The starting design is a 65-residue minibinder with three helices, the second and third of which lie against its target, RNA exonuclease 4 from Neoptera. All structures and binding outcomes here are predicted from models of the complex, not measured.

Target sequence: MSSDESQCVNDRLSKVTKEQEDINVVAIDCEMVGTRRGSILARVSIVNSKGETICDKFVKPTGKVIDYRTPVSGIRPRDIENGEAFAKVRQEVVKILKNKILVGHGLKHDLEVLQISHPEHMIRDTSLHWKVKESSKLRTPSLKFLAKRLLGVTIQEGEHSSVEDAKAALQVYLKERKNWESS

Starting binder: MTEKELEEYLKEIEKELKKLIPLGQTEQSKNTQLERYEQMLRKGKMTFEEVIKDIREQVESIKSQ

Predicted structure:
Amino acid sequence: MSSDESQCVNDRLSKVTKEQEDINVVAIDCEMVGTRRGSILARVSIVNSKGETICDKFVKPTGKVIDYRTPVSGIRPRDIENGEAFAKVRQEVVKILKNKILVGHGLKHDLEVLQISHPEHMIRDTSLHWKVKESSKLRTPSLKFLAKRLLGVTIQEGEHSSVEDAKAALQVYLKERKNWESS
Amino acid sequence: MTEKELEEYLKEIEKELKKLIPLGQTEQSKNTQLERYEQMLRKGKMTFEEVIKDIREQVESIKSQ
């Protein structure tokens, strides 16, 4: 039942992207674990404009992990103890992102843990495009909220999945692309 | 699962999570994990036994580093 629901969500996300292909657009999402010095990269996923996964890597920790954040991150010790070396993953990500419009939600944190930069004019951060009222304050919306409001899909019902989250950010951008790019 | 059963599960889960505090985890992170595990138990996404296994694996892995 839960695997059928996950497949259904992925199918709906794929259908939305089919009419909005652009080879220069990719979406990224990272899962992170905690060290005494802050968050480090544990998983990175990148999807293309068709919603196809073009990178999905677990990353060997670059420091002592004190908080796997498992019920949120989906990261367990074994996933990253056998993960790919950070330097190799970073190099691969840099190659994929070159000259691309980079879509994501909360991208500042993703770029920080990847230790890369990306040209601001090529960034499309869904966490920064809208504001929502919550208790009389304007706040940045969650990806879960945007996916439900704009796409009619529910994500993150269990642990977060960086593949699912990257696809959701991509579809939110593509659905709003006309309005986004005309402002 | 009844609310009483869930309350008993959450007490045991928090007891296991507290073992992470001397290992460097913050009280804020403990509370976040507890809240998230509660949501997953209520939705049937994890069983109590799976949650305890996850926490014990974290403890053992951190100790072995």
């Amino acid at each position: 039942m839960s695997s059928d629901e996950s497949q259904c969500v992925n199918d709906r996300l794929s259908k939305v992207t089919k009419e909005q292909e652009d080879i220069n657009v990719v979406a990224i999402d990272c899962e992170m674990v905690g060290t005494r010095r802050g968050s480090i990269l544990a998983r990175v996923s990148i999807v293309n404009s068709k919603g196809e996964t073009i990178c999905d890597k677990f990353v060997k920790p670059t420091g002592k992990v004190i908080d796997y954040r498992t019920p949120v991150s989906g990261i367990r010790p074994r996933d990253i103890e056998n993960g790919e070396a950070f330097a190799k993953v970073r190099q691969e990500v840099v190659k994929i992102l070159k000259n691309k419009i980079l879509v994501g939600h909360g991208l500042k944190h993703d770029l920080e843990v990847l230790q890369i930069s990306h040209p601001e004019h090529m960034i499309r951060d869904t966490s920064l495009h809208w504001k929502v009222k919550e208790s009389s304050k304007l706040r940045t919306p969650s990806l879960k909220f945007l996916a439900k409001r704009l796409l009619g899909v529910t994500i993150q019902e269990g642990e977060h999945s960086s593949v699912e989250d990257a696809k959701a950010a991509l579809q939110v951008y593509l659905k709003e692309r006309k309005n986004w790019e005309s402002s | 699962m009844t609310e009483k059963e869930l309350e008993e599960y959450l007490k045991e889960i928090e007891k296991e999570l507290k073992k992470l505090i001397p290992l460097g985890q913050t009280e804020q992170s403990k509370n976040t994990q507890l809240e998230r595990y509660e949501q997953m138990l209520r939705k049937g996404k994890m069983t109590f036994e799976e949650v305890i296994k996850d926490i014990r694996e974290q403890v053992e892995s951190i100790k072995s580093q």

The binder's Gln25, Ser29 and Gln33 hydrogen bond to the target's Asp67, while its Arg36, Tyr37 and Met40 gather around target Pro71. Along the third helix, binder Gln58, Ser61 and Ile62 meet target Tyr68. At the edges, binder Lys43 and Asp54 form salt bridges with target Glu157 and Arg76, respectively.

Against the starting design, Q58F likely loses on binding by a wide margin. Binder Gln58 rests against target Tyr68, but with phenylalanine there the binder cannot be placed reliably. A rigid ring may fit poorly where a flexible, polar side chain sat.

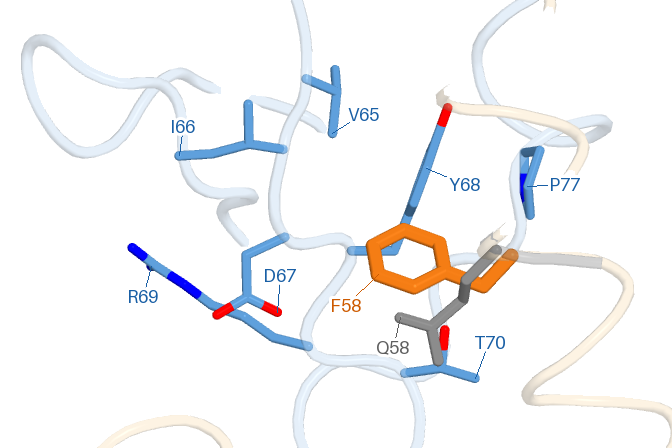
Q58F, overlaid on the starting pose near target Tyr68, Thr70 and Pro77, with the old side chain gray, the new one orange and target residues blue. These views use one predicted model apiece and draw its polar contacts as dashes; the text goes by what most predictions agree on, which may be fewer bonds.

In this binder, Q25D is predicted to reduce binding sharply. Gln25, in a binder loop, touches and hydrogen bonds to target Asp67. Aspartate would set one negative charge beside another, which may be why no dependable binding arrangement emerges.

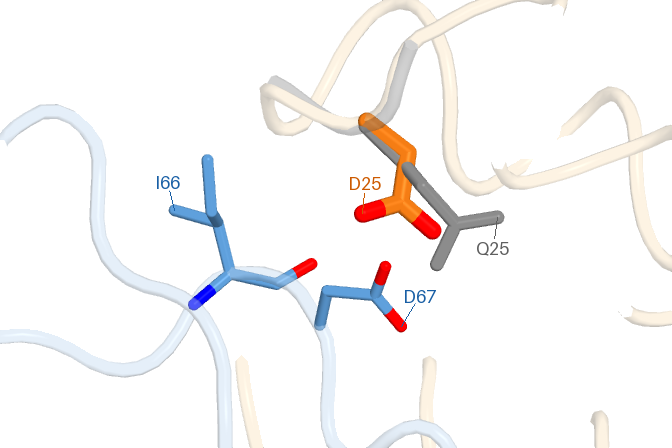
Q25D, overlaid on the starting pose beside target Ile66 and Asp67.

Predicted affinity following L23F, G24F, Q25L and E57S together turns out far lower. Binder Leu23 and Gly24 only graze target Ile66, Gln25 bonds to Asp67, and Glu57 brushes Pro77. The variant adds bulk around a turn and removes a flexible glycine, but its placement is uncertain and no single replacement can be blamed.

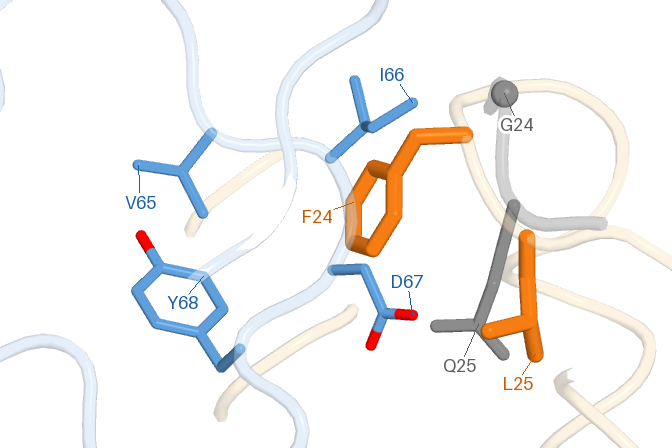
Q25L and G24F, overlaid on the starting pose near target Val65 to Tyr68.

Swap in Q65F and the binder is expected to bind about as well as before. Its terminal Gln65 lies against target Lys64 and hydrogen bonds to the backbone of target Val65. Phenylalanine keeps only the lysine contact, suggesting that the bond is dispensable or that the ring compensates for it. Glutamine stays.

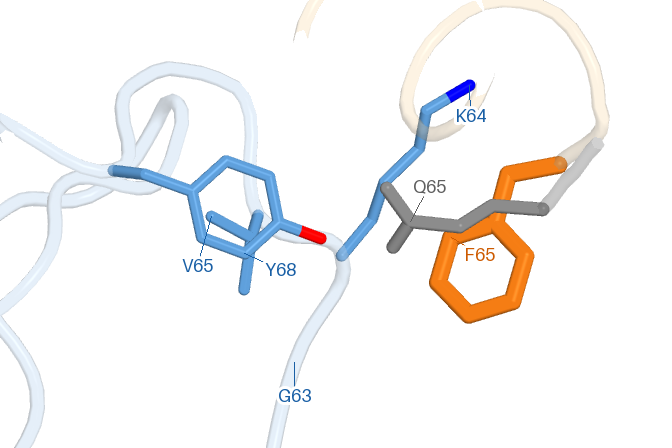
Q65F beside target Gly63, Lys64, Val65 and Tyr68.

Against the starting design, I62M likely loses heavily. Binder Ile62 nestles against target Ile66 and Tyr68, whereas the methionine variant finds no convincing position on the target. Both residues are hydrophobic, so the compact, branched shape of isoleucine may matter.

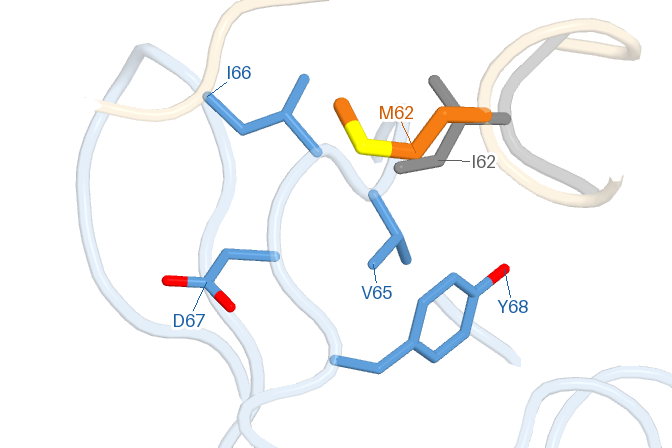
I62M, overlaid on the starting pose near target Ile66 and Tyr68.

I62S also greatly reduces predicted binding, again leaving the complex poorly defined. Serine is small and polar, and probably cannot cover the nonpolar surface that target Ile66 and Tyr68 offer to isoleucine.

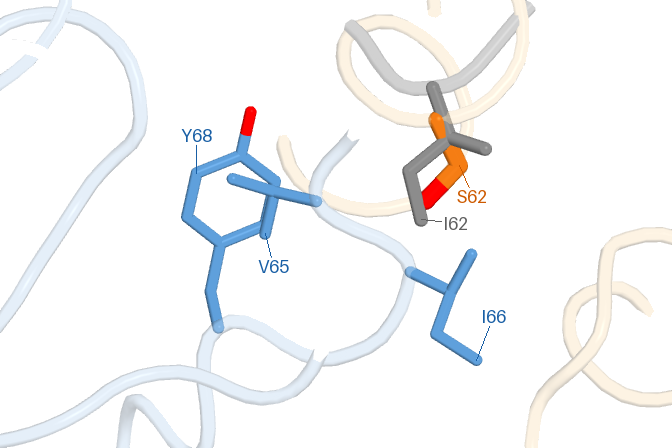
I62S, overlaid on the starting pose near target Val65, Ile66 and Tyr68.

Computed affinity following Q58L turns out much lower, with no trustworthy model of the contacts. Leucine is close to glutamine in size, so bulk alone is an unlikely explanation. Like phenylalanine, it lacks an amide, suggesting that this spot beside target Tyr68 favors a polar group.

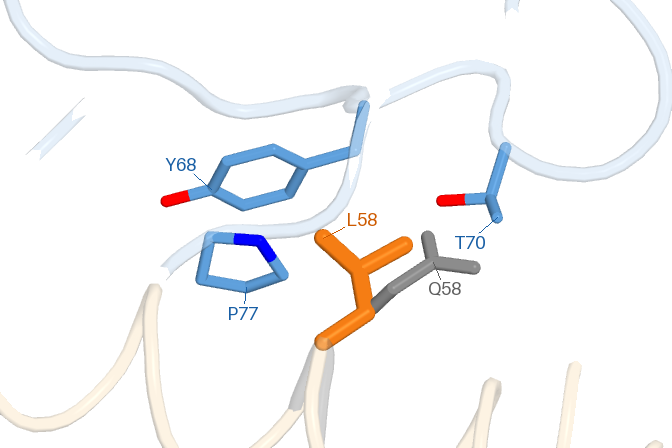
Q58L, overlaid on the starting pose near target Tyr68, Thr70 and Pro77.

Swap in Q33N, R36W, Q58W and Q65I, and the binder ends up far weaker in the prediction. All four original residues touch the target, notably binder Arg36, which hydrogen bonds to the backbone of target Pro71, Gln156 and Gly158. Tryptophan is unlikely to reproduce that network, though without a settled complex the effects cannot be separated.

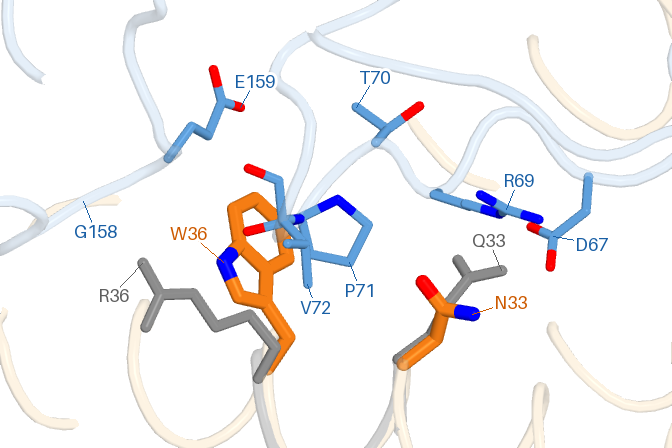
R36W and Q33N, overlaid on the starting pose near target Asp67, Pro71, Val72 and Gly158.

Against the starting design, the combination of R36K, D54Y, S61T and I62L likely loses badly. Lysine keeps the charge of binder Arg36 but not its forked hydrogen-bonding head, and tyrosine cannot form Asp54's salt bridge to target Arg76. The other two replacements reshape side chains facing target Tyr68. The binder's position becomes uncertain, and any of them could be responsible.

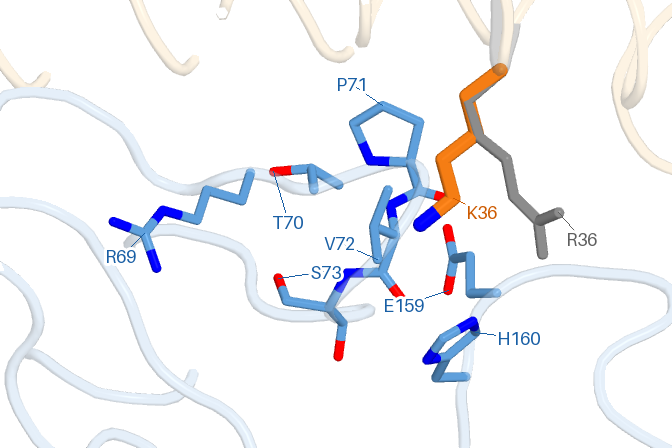
R36K, overlaid on the starting pose near target Pro71, Val72, Glu159 and His160.

In this binder, Q25M boosts predicted binding greatly. Methionine gives up the hydrogen bond to target Asp67 but still lies against it. Elsewhere, binder Gln33 gains contact with target Arg69, and Gln58 bonds to the backbone of Tyr68. A flexible, uncharged side chain may let the interface settle more closely, while binder Ser29 and Gln33 still satisfy the aspartate. This variant becomes the working design.

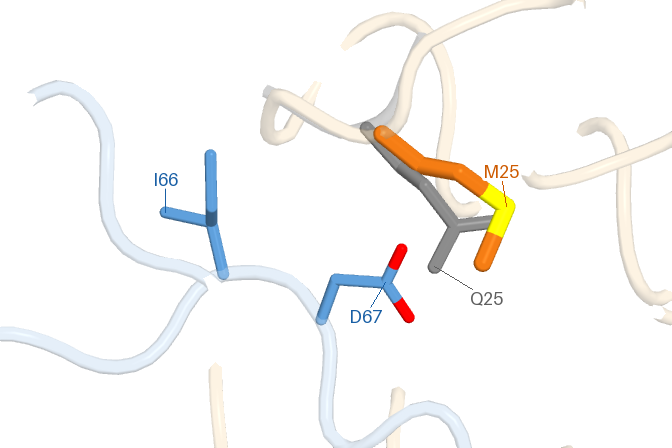
Q25M beside target Ile66 and Asp67.

Predicted affinity following Q33Y, R36L, D54R and S61L turns out far below that of the working design. The original residues make polar contacts with, in order, target Asp67, the Gln156 and Gly158 backbone, Arg76 and Tyr68. Leucine side chains cannot hydrogen bond, and D54R would face one arginine with another. No credible complex results, and the causes remain entangled.

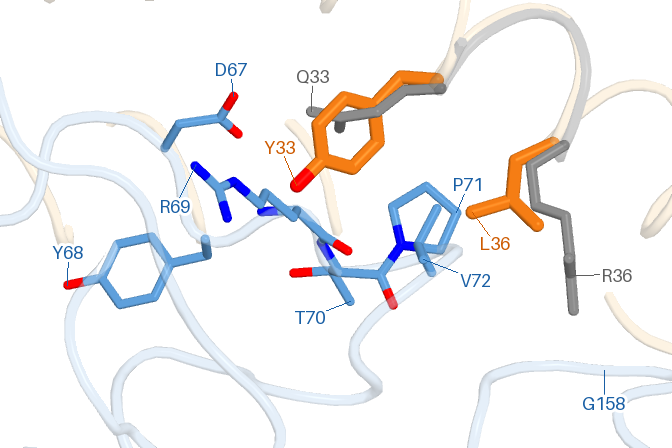
R36L and Q33Y, overlaid on the working design's pose near target Asp67, Pro71 and Gly158.

Swap in Q33N alone and the modelled binder ends up weaker. Asparagine preserves the hydrogen bond to target Asp67 but, being shorter, no longer rests against Arg69 and Pro71. Binder Gln58 also loses its bond to the Tyr68 backbone. The reduced contact plausibly explains the decline.

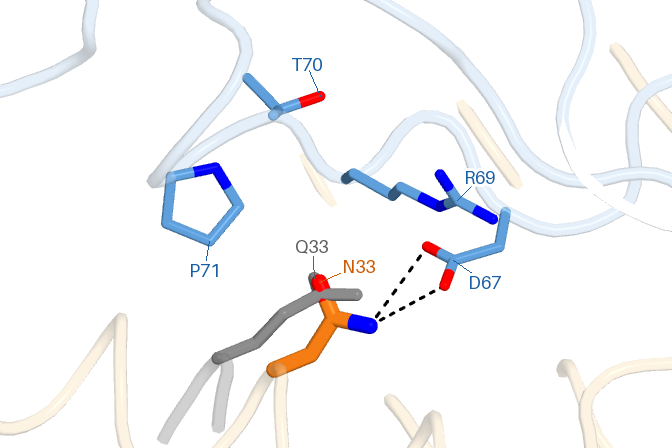
Q33N beside target Asp67, Arg69, Thr70 and Pro71.

Against the working design, Q28E, Q33N, F48L and S64K together likely win on binding. Binder Asn33 now both bonds to target Asp67 and touches Pro71, while binder positions 28, 48 and 64 make no lasting contact before or after. Binder Lys43 gains a bond to the backbone of target Glu157, Asp54 leans against Arg76, and Gln58 reaches Pro77, though it loses its Tyr68 backbone bond. Since Q33N alone is unfavorable, the other replacements may act indirectly on the binder's fold or seating, but none can be singled out. All four are carried forward.

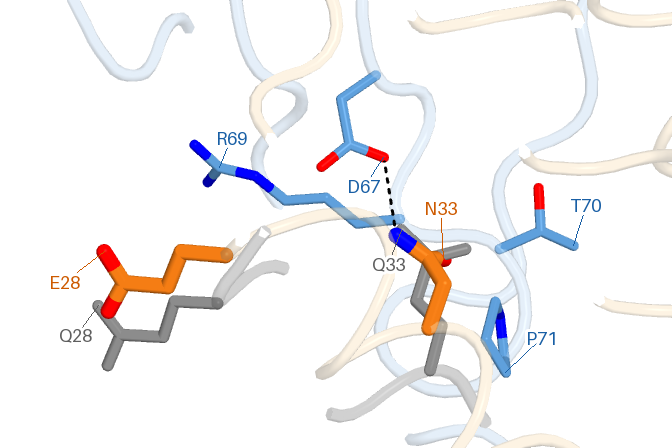
Q33N and Q28E, with target Asp67, Arg69, Thr70 and Pro71.

In this binder, L23T is expected to reduce binding severely. Leu23, in the binder's first helix, only skims target Ile66, and threonine skims both Ile66 and the target's Arg36. These faint contacts hardly explain the result. Binder Ile62 does lose touch with target Val65, so the leucine may support the neighboring interface.

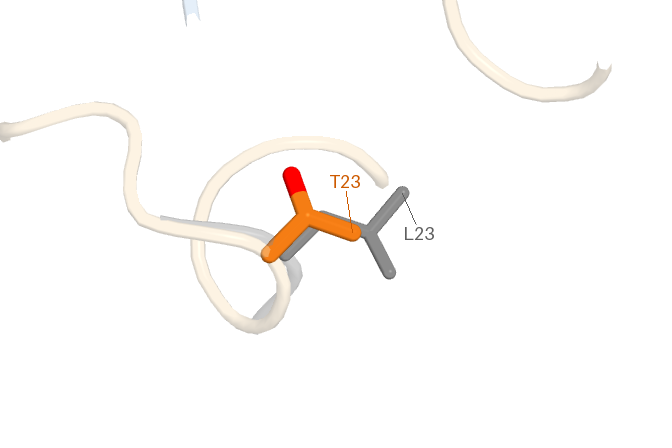
L23T in the binder, with no target residue close enough to be drawn.

Computed affinity following I62W turns out far lower. In the working design, binder Ile62 fits against target Val65, Ile66 and Tyr68. Tryptophan meets Lys64 instead, and binder Gln58 loses a hydrogen bond to target Thr70. The large ring apparently cannot occupy the same niche, consistent with a need for both the shape and the hydrophobicity of isoleucine.

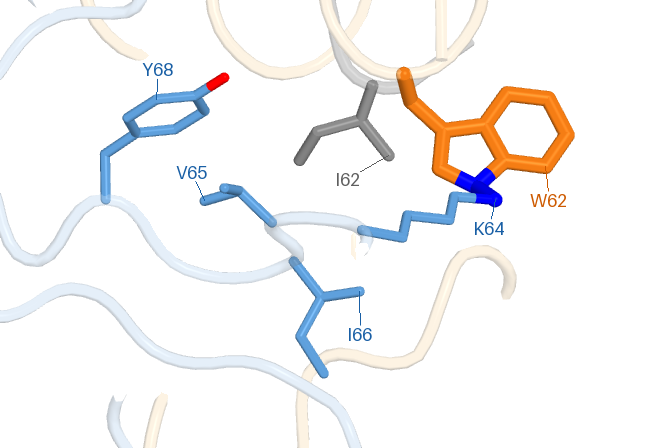
I62W among target Lys64, Val65, Ile66 and Tyr68.

Swap in M46T and the binder is predicted to end up stronger. Met46, in a binder loop, brushes target Arg76 and Glu159, whereas threonine makes no persistent contact. Nearby, binder Lys43 trades its backbone bond to target Glu157 for close contact with that residue, and Lys45 settles against Gly158. The smaller side chain may let the two loops fit together better. The replacement is kept.

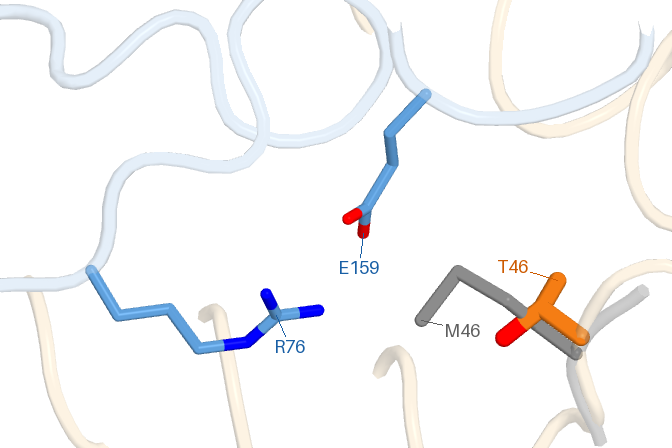
M46T near target Arg76 and Glu159.

The best design overall carries Q25M, Q28E, Q33N, M46T, F48L and S64K. It is predicted to bind far better than the start, and its interface is modelled with confidence.

Final binder: MTEKELEEYLKEIEKELKKLIPLGMTEESKNTNLERYEQMLRKGKTTLEEVIKDIREQVESIKKQ

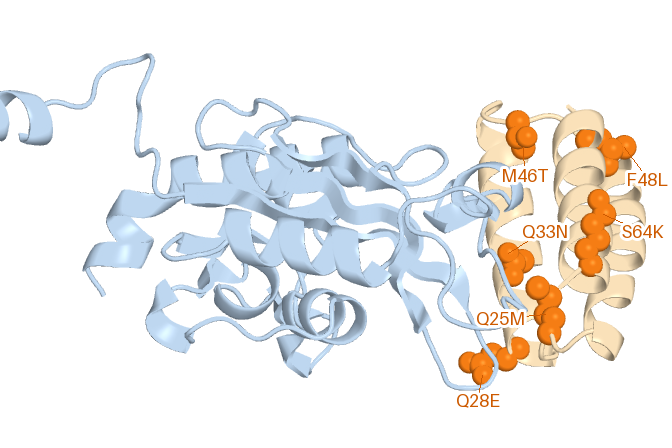
The whole final complex, with the target pale blue, the binder pale orange and side chains that differ from the start as orange spheres.

For this target, the predictions favor a binder that follows the stretch from Lys64 to Arg78 with closely fitted side chains. Binder position 62 wants isoleucine against target Val65, Ile66 and Tyr68, and position 58 wants glutamine beside Tyr68, Thr70 and Pro77. Target Asp67 is best met by methionine at binder position 25 and hydrogen-bond donors at 29 and 33, with asparagine at 33 favored only alongside its companion replacements.

Binder Arg36, Tyr37 and Met40 enclose target Pro71, Ser61 bonds to Tyr68, and Lys43, Asp54 and Glu57 pair with target Glu157, Arg76 and Arg78. These contacts seem worth keeping, although none is tested alone. At the periphery, the models prefer leucine to threonine at binder position 23 and threonine to methionine at 46, and they tolerate phenylalanine at 65. They disfavor a negative charge at 25, hydrophobic replacements at 58, and smaller, unbranched or bulkier side chains at 62.